User: The target is a NUDIX domain-containing protein: MTEAERPKIGVGVMLLRDSAILLGRRLRAHGAGSYGWCGGHVEFGESLEEAAAREVMEESGLEVHGLSLLCVSNVREYGRHYIDIEFVADTLEGTPVVREPDRLESWAWYPLDSPPSPLFLPVQLALHSYRSGQMYNP

The starting binder is a nanobody: QVQLQESGGGLVQAGGSLRLSCKASGIIFEDYPMTWYRQAPGKERELVALIFRRGAKFTVDSVKGRFTISRDNVQNTVYLEMNNLKPEDTAVYYCNAKNLRSGEQYWGQGTQVTVSS

Predicted complex (target, then binder):
């Protein structure tokens, strides 16, 4: 082994409206075929909230603010290792559109208590945290 | 005290150009994403363009390629360059700053843009 791999830092945002959450089927990258929500990598020099809001806008066209920390997950799945930081947004504005159609099939609002299967693992862990109040997923 | 002051609006012929400015005080400007909204008579206020503190930016499809948002963190000012203006761009344009964490937001007073045919 010439050089050790290191985990990446990811963010995501739970968008909740009328007891429904915004999810879409992932088409590419890790977790393809599973349902996930807006998220991506933290860029060098961004705050976590800035990265989260930017990814929401880039992927869905929605503007969010009032971001609260939902969980931190140590995700070792899909052949990847991420420290994943998830937020819930207090306010969202606009109507979701698929802005990256080569990566996401469609956006839809799904009941919080009856999400589609399978869920992208970071989303599954975040929903566990939302329901339980336990913010750390080792 | 937070203040957002828009300027640069006016009357212009279709196909013309304007540059809107919004000067901010009372906030740490470089910590805020900045947004331009517009509101035409009888319509709801709508997002036009957004710029994050580090320069990532968006414009809505109806103005894509015609409007450009930018910011100057030294002058605490956000700009909207509007080219190839159309009568449907006629609106009051508002500057907005939102705190991503607290959800608190601030609005300017607005500047009128009128595009004649």
């Amino acid at each position: 082994m010439t050089e050790a791999e290191r985990p990446k830092i990811g963010v995501g945002v739970m968008l909740l409206r009328d007891s429904a959450i915004l999810l879409g089927r992932r088409l590419r990258a890790h977790g393809a075929g599973s349902y996930g929500w807006c998220g991506g990598h933290v860029e060098f020099g961004e705050s976590l909230e800035e990265a989260a809001a930017r990814e929401v806008m880039e992927e869905s066209g929605l503007e969010v603010h009032g971001l609260s920390l939902l969980c931190v997950s140590n995700v070792r799945e899909y052949g990847r290792h991420y420290i994943d930081i998830e937020f819930v947004a207090d306010t969202l504005e606009g109507t979701p559109v698929v802005r990256e159609p080569d990566r996401l099939e469609s956006w839809a609002w799904y009941p919080l208590d009856s999400p589609p299967s399978p869920l992208f693992l970071p989303v599954q862990l975040a929903l566990h945290s939302y329901r339980s109040g336990q913010m750390y997923n080792p | 005290q937070v203040q957002l002051q828009e300027s640069g609006g006016g009357l212009v012929q279709a196909g013309g150009s304007l540059r809107l400015s919004c000067k901010a005080s009372g906030i740490i400007f470089e910590d805020y994403p900045m947004t331009w909204y517009r509101q035409a008579p009888g319509k709801e206020r709508e997002l036009v363009a957004l710029i994050f503190r580090r320069g990532a930016k968006f414009t809505v499809d109806s103005v894509k390629g015609r409007f450009t948002i930018s910011r100057d963190n030294v002058q605490n000012t956000v700009y909207l360059e509007m080219n190839n203006l159309k009568p449907e761009d006629t609106a009051v344009y508002y500057c907005n700053a939102k705190n991503l964490r607290s959800g608190e937001q601030y609005w300017g007073q607005g500047t009128q843009v009128t595009v004649s045919s």

Where does it sit?

Expert: It covers a largely acidic patch made of a target helix, including Glu49, Glu50, Ala53 and Met57, and nearby loops, notably Glu63 to Leu67. The binder's CDR2 lies against the helix, while CDR3 runs along that loop stretch. Numbering is sequential in each chain, with no antibody scheme. All structures and outcomes here are inferred from computational predictions, not measured.

User: What happens with T35V and L50F together?

Expert: Binder Thr35, in CDR1, hydrogen-bonds to target Glu63, and Leu50, in CDR2, rests against target Met57. Predicted binding is sharply reduced, and the mutant has no reliable placement. Valine lacks threonine's hydroxyl and phenylalanine may crowd the site, but either replacement could be responsible.

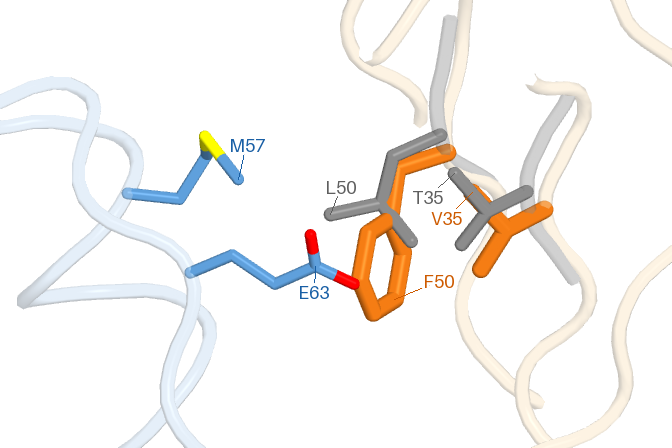
T35V and L50F near target Met57 and Glu63, with old side chains gray, new ones orange and target residues blue. These views use one predicted model apiece and draw its polar contacts as dashes; the text counts only contacts that most of the models share.

User: And L50N alone?

Expert: This changes only the binder leucine that meets target Met57. The modelled interaction gets much weaker, with no dependable pose to inspect. Asparagine is similar in size but polar, so it probably makes a poor partner for methionine. The starting design remains the incumbent.

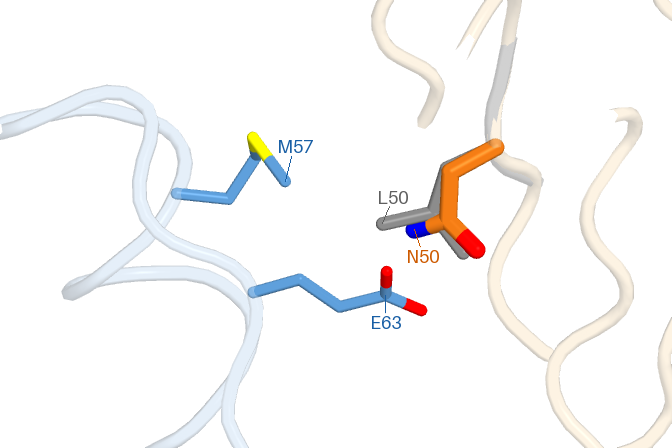
L50N laid onto the earlier design's pose, with target Met57 and Glu63.

User: What does G103Y do?

Expert: Binder Gly103, in CDR3, forms a backbone hydrogen bond to target His65. Predicted binding is improved, and this mutant becomes the incumbent. Tyr103 keeps that bond, hydrogen-bonds to target Asp90 and leans on Thr91. Elsewhere, binder Ser102 gains a backbone bond to target Gly66 and binder Leu47 meets target Glu63, while some contacts lapse, including binder Tyr37's bond to target Glu93. The benefit may come from the added contacts or simply from steadying the loop with something less flexible than glycine.

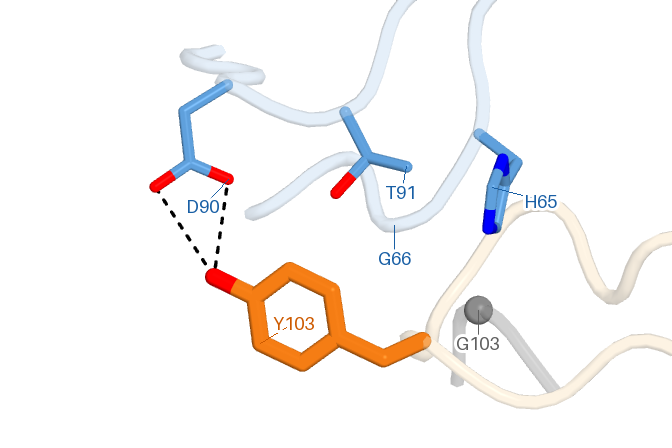
G103Y with target His65, Gly66, Asp90 and Thr91.

User: How about N96P with L100I?

Expert: Both are in CDR3. Asn96 only grazes target Glu63, whereas Leu100 sits against target Glu49 and Glu50 and pairs its backbone with Gly66 and Leu67. Predicted binding is greatly reduced, and no convincing complex emerges. Proline could distort the base of the loop, and isoleucine's branch near the backbone could spoil the fit; their effects cannot be separated.

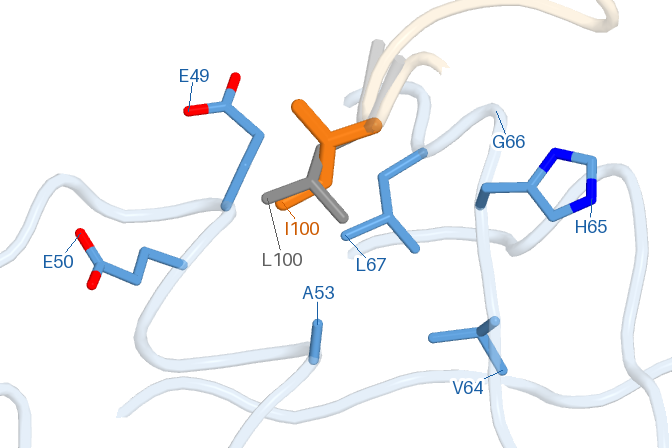
L100I with target Glu49, Glu50, Ala53 and Val64 through Leu67.

User: What about F58P and Q105N?

Expert: In the incumbent, CDR2's Phe58 lies against target Met57 and Arg99, while CDR3's Gln105 just brushes target His65. The pair makes the modelled interaction far weaker and leaves the binder's position uncertain. Losing the ring and constraining the backbone with proline is a plausible cause, though Q105N may contribute.

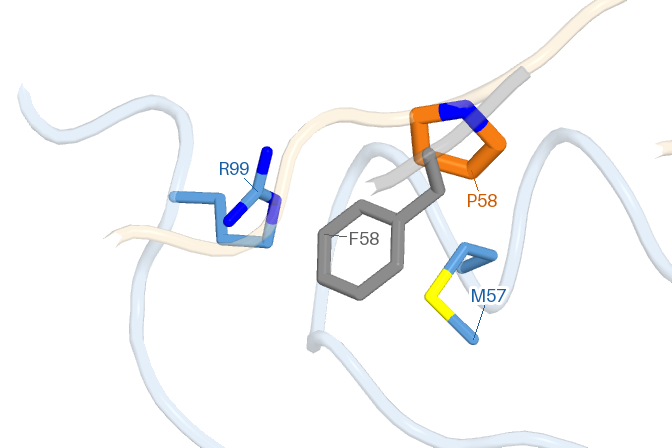
F58P laid onto the earlier design's pose, with target Met57 and Arg99.

User: What comes of R53G plus R101L?

Expert: Binder Arg53, in CDR2, forms a salt bridge with target Glu50, and Arg101, in CDR3, rests on target Glu49. The modelled interaction gets stronger, so both replacements join G103Y in the incumbent. Gly53 hardly reaches Glu50, but Leu101 contacts both Glu49 and target Leu67. Binder Ala56 and Leu100 also regain contact with target Arg54 and Ala53, respectively. Leucine may supply useful nonpolar packing, and glycine may let CDR2 settle, but neither can take the credit alone. Even at an acidic site, a salt bridge can be expendable.

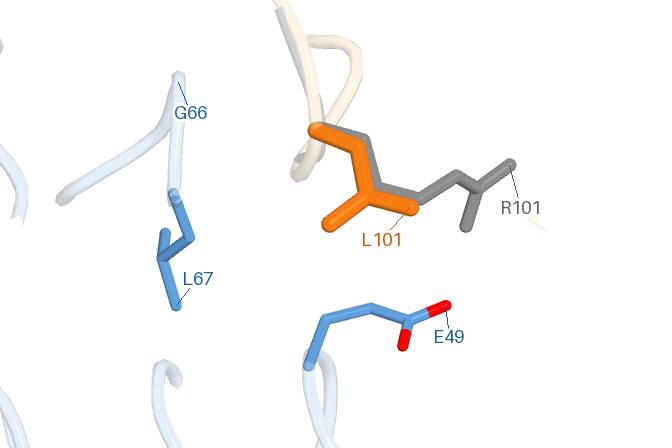
R101L with target Glu49, Gly66 and Leu67.

User: How does L100V fare?

Expert: Binder Leu100 now touches target Glu49, Glu50, Ala53 and His65, besides its backbone bonds to Gly66 and Leu67. This replacement alone reduces predicted binding severely, leaving no trustworthy pose. Valine is shorter and branches earlier, so it probably cannot reach the target helix while its backbone stays paired with the loop.

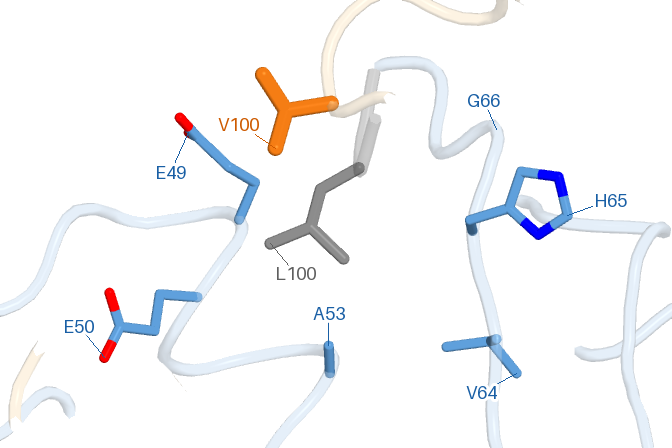
L100V laid onto the earlier design's pose, with target Glu49, Glu50, Ala53 and Val64 through Gly66.

User: And F52Y?

Expert: The ring of binder Phe52, in CDR2, lies across target Glu50, Ala53 and Arg54. Predicted binding is essentially unchanged, and the incumbent keeps phenylalanine. Tyrosine preserves those contacts and adds a hydrogen bond to the backbone of Ala53. That bond may only repay the cost of taking the hydroxyl out of water.

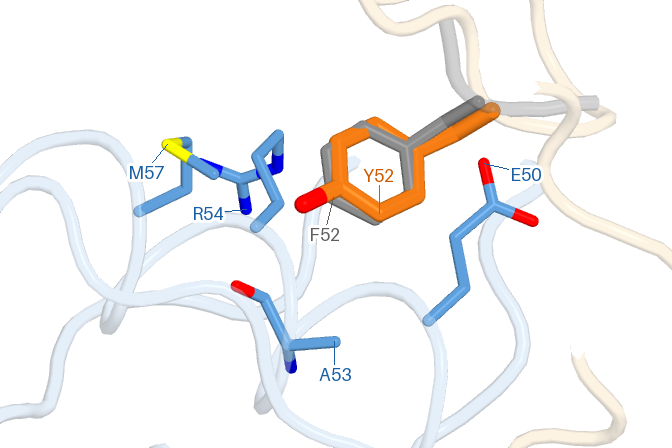
F52Y with target Glu50, Ala53, Arg54 and Met57.

User: What if N99T and L101I are combined?

Expert: Binder Asn99, in CDR3, skims target His65 and Gly66, and binder Leu101 sits against target Glu49 and Leu67. The modelled interaction becomes much weaker, with no well-defined arrangement. Both new side chains branch next to the backbone and flank binder Leu100, so either might disturb its backbone pairing.

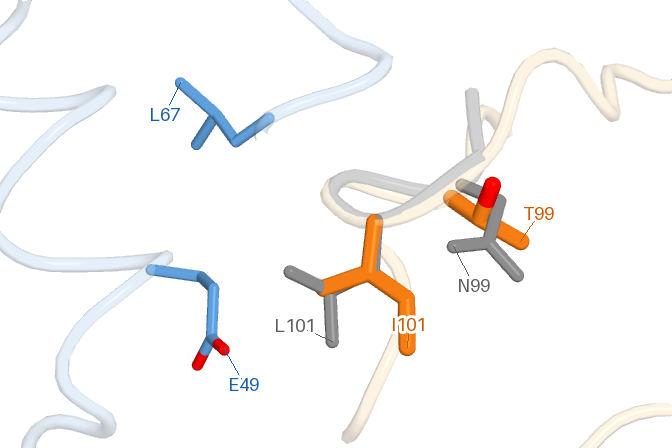
N99T and L101I with target Glu49 and Leu67.

User: What does K98R do?

Expert: Binder Lys98, in CDR3, lies along target Glu63 and His65 and forms a salt bridge with Glu63. Predicted binding is strongly reduced. Yet arginine keeps those contacts and adds a salt bridge to target Glu93, so the contacts do not explain the loss. Conserving charge does not guarantee a harmless replacement.

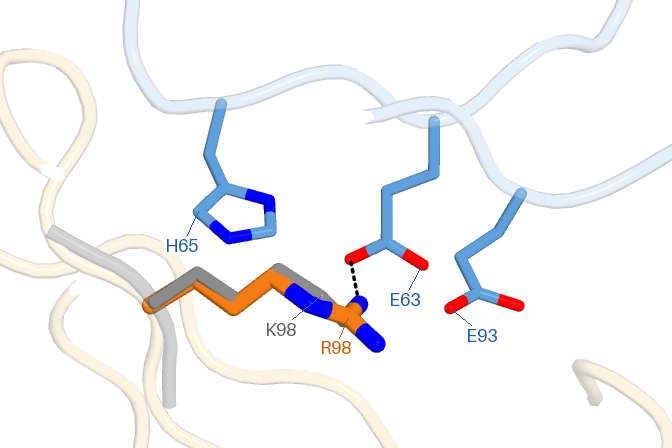
K98R with target Glu63, His65 and Glu93.

User: And S102I together with Y103S?

Expert: Binder Ser102 pairs its backbone with target Gly66, while binder Tyr103 engages target His65, Asp90 and Thr91. The modelled interaction gets weaker. Ser103 hydrogen-bonds to Asp90 and Thr91, but Ile102 loses the backbone bond, and binder Leu100 and Leu101 lose contact with target Ala53 and Leu67, respectively. A new salt bridge from binder Lys98 to target Glu93 does not compensate. CDR3 seems to sit less snugly, though this pair alone cannot show which replacement is the cause.

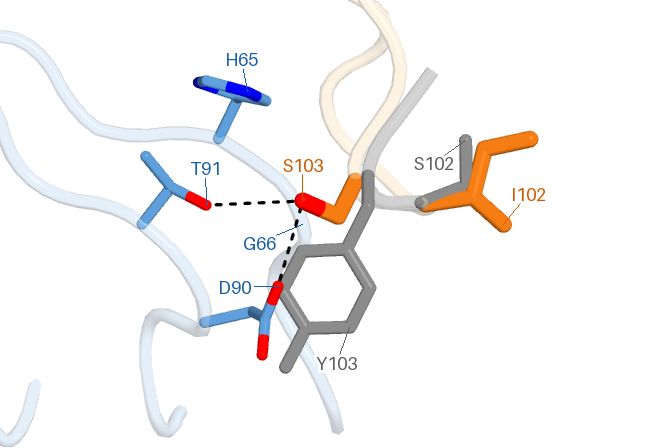
S102I and Y103S with target His65, Gly66, Asp90 and Thr91.

User: How about F52N with R54H?

Expert: Binder Phe52 covers target Glu50, Ala53 and Arg54. The binder's own Arg54, in CDR2, contacts target Gly45, Glu46 and Glu50, with a backbone bond to Glu50. There is a large reduction in predicted binding. His54 hydrogen-bonds to Glu50 and the Gly45 backbone, but Asn52 makes only glancing contact with Glu46 and Glu50, and binder Ala56 leaves target Arg54. Loss of the aromatic cover on the helix is a likely reason, although it is not isolated here.

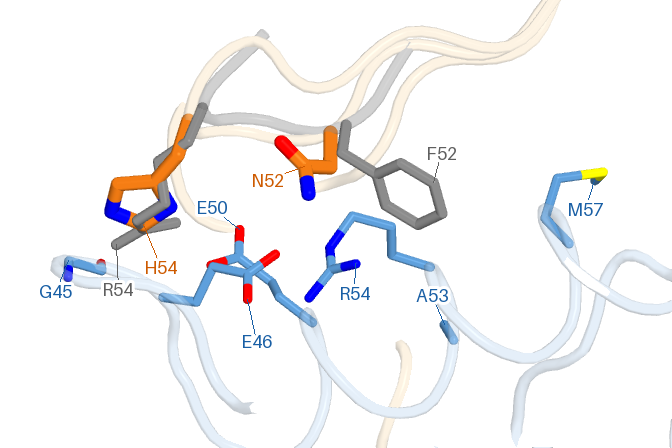
F52N and R54H with target Gly45, Glu46, Glu50, Ala53, Arg54 and Met57.

User: What about L50M and L100P?

Expert: Binder Leu50 meets target Met57, and binder Leu100 bridges the target helix and the loop at Gly66 and Leu67. The modelled interaction is far weaker, and the mutant cannot be placed with confidence. Proline has no backbone NH to donate, which would be expected to disrupt the pairing. Methionine's own effect is unknown.

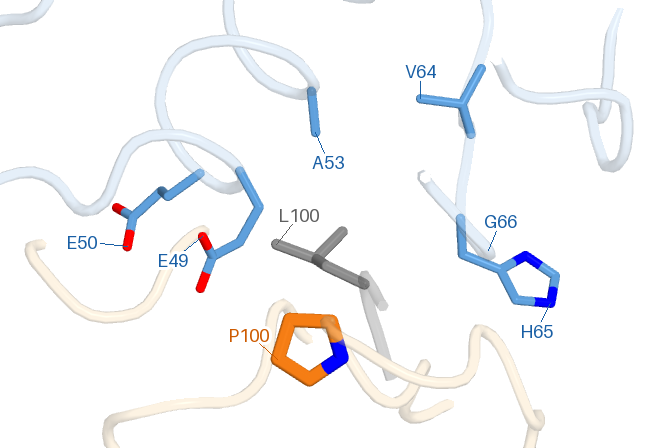
L100P laid onto the earlier design's pose, with target Glu49, Glu50, Ala53 and Val64 through Gly66.

User: And L50F paired with Y103N?

Expert: These replace the leucine on target Met57 and the tyrosine at target His65, Asp90 and Thr91. Predicted binding falls steeply. Phe50 touches Met57 and target Glu63, binder Leu47 loses its contact with Glu63, and Asn103 bonds to Asp90 without tyrosine's other contacts. Both mutants containing L50F fare badly, which suggests the ring is too bulky here, but neither tests it alone.

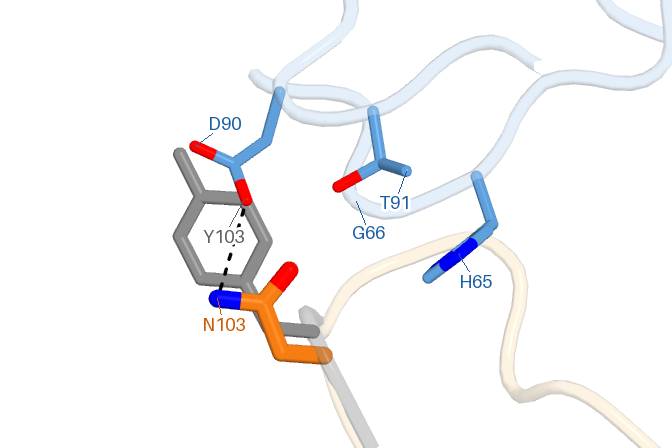
Y103N with target His65, Gly66, Asp90 and Thr91.

User: What happens with F58V?

Expert: Binder Phe58 spans target Met57 and Arg99. With valine, the modelled interaction gets much weaker. Val58 still touches Met57 but no longer reaches Arg99, and a new backbone bond from binder Gly53 to target Glu50 does not offset that. The position appears to need the reach and broad face of a ring.

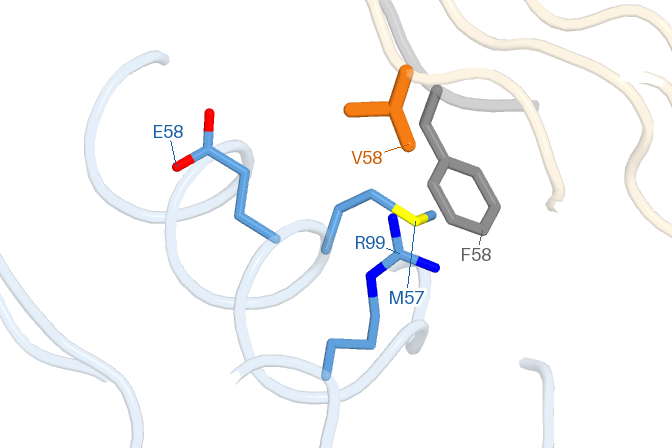
F58V with target Met57, Glu58 and Arg99.

User: How does S102P fare?

Expert: Binder Ser102 holds target Gly66 through a backbone hydrogen bond. Predicted binding is heavily reduced, and no credible pose remains. Proline removes the backbone NH and restricts the chain's shape, so it probably prevents this part of CDR3 from lining up with the target loop.

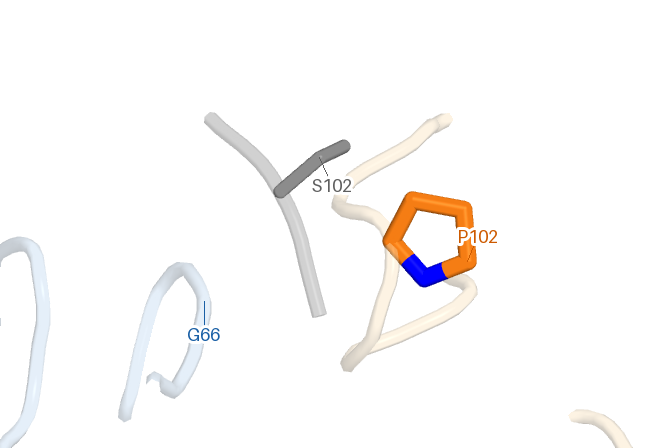
S102P with target Gly66.

User: What about Y103S by itself?

Expert: Binder Tyr103 bonds to target His65 and Asp90 and rests on Thr91. Predicted binding is about unchanged, and the incumbent retains tyrosine. Ser103 makes only light contact with target His65, Gly66 and Asp90, while binder Tyr37 regains its bond to target Glu93. The ring therefore looks dispensable, and the earlier gain may owe more to replacing glycine. This also points to S102I as the damaging replacement when the two are combined.

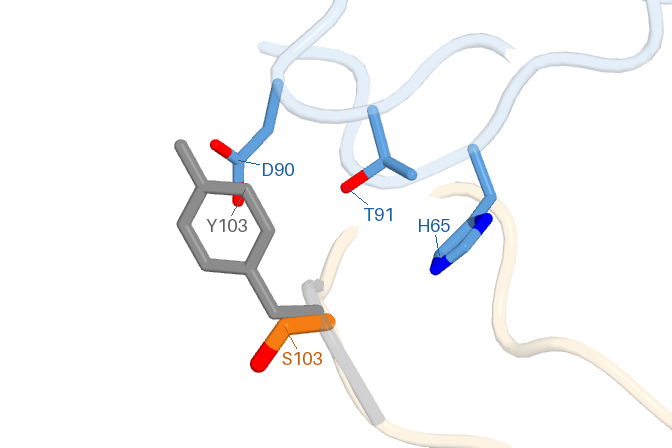
Y103S with target His65, Asp90 and Thr91.

User: And F58G with Q105A?

Expert: Binder Phe58 lies on target Met57 and Arg99, and binder Gln105 is at the fringe of target His65. The result is a much weaker modelled interaction. Gly58 scarcely meets Met57, and Ala105 has no consistent target contact. Removing the ring is the probable cause, given F58V, though Q105A is not tested separately.

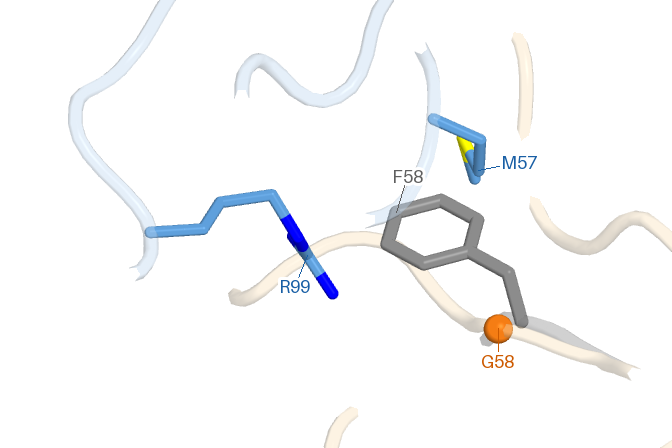
F58G with target Met57 and Arg99.

User: Which design comes out best overall?

Expert: The incumbent carrying R53G, R101L and G103Y. Its predicted binding is greatly improved over the start, and its interface is modelled with confidence.

Its sequence is: QVQLQESGGGLVQAGGSLRLSCKASGIIFEDYPMTWYRQAPGKERELVALIFGRGAKFTVDSVKGRFTISRDNVQNTVYLEMNNLKPEDTAVYYCNAKNLLSYEQYWGQGTQVTVSS

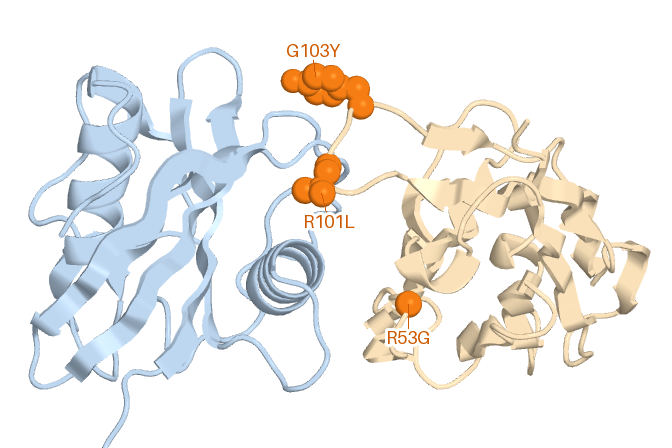
The whole final complex, with the target pale blue, the binder pale orange and the replacements R53G, R101L and G103Y as orange spheres.

User: So what does this target want from a binder?

Expert: The predictions favor a CDR3 whose backbone, at positions 100, 102 and 103, hydrogen-bonds along target His65 to Leu67. They prefer leucine at binder position 100 to reach the helix, serine at 102, and lysine over arginine at 98, beside target Glu63. Binder position 103 accepts tyrosine or serine, and Leu101 with Gly53 is favored, as a pair, over the original arginines.

Against the target helix, they favor nonpolar packing from CDR2: leucine at 50, phenylalanine or tyrosine at 52, and phenylalanine at 58. Binder Thr35 and Tyr37 supply hydrogen bonds to target Glu63, though their individual worth is untested.

They disfavor proline or early-branching side chains at binder positions 100 and 102, polar asparagine and probably a bulky ring at 50, and small side chains at 58 and probably 52. Although the site is acidic, predicted binding seems to follow side-chain shape and backbone pairing more closely than added salt bridges.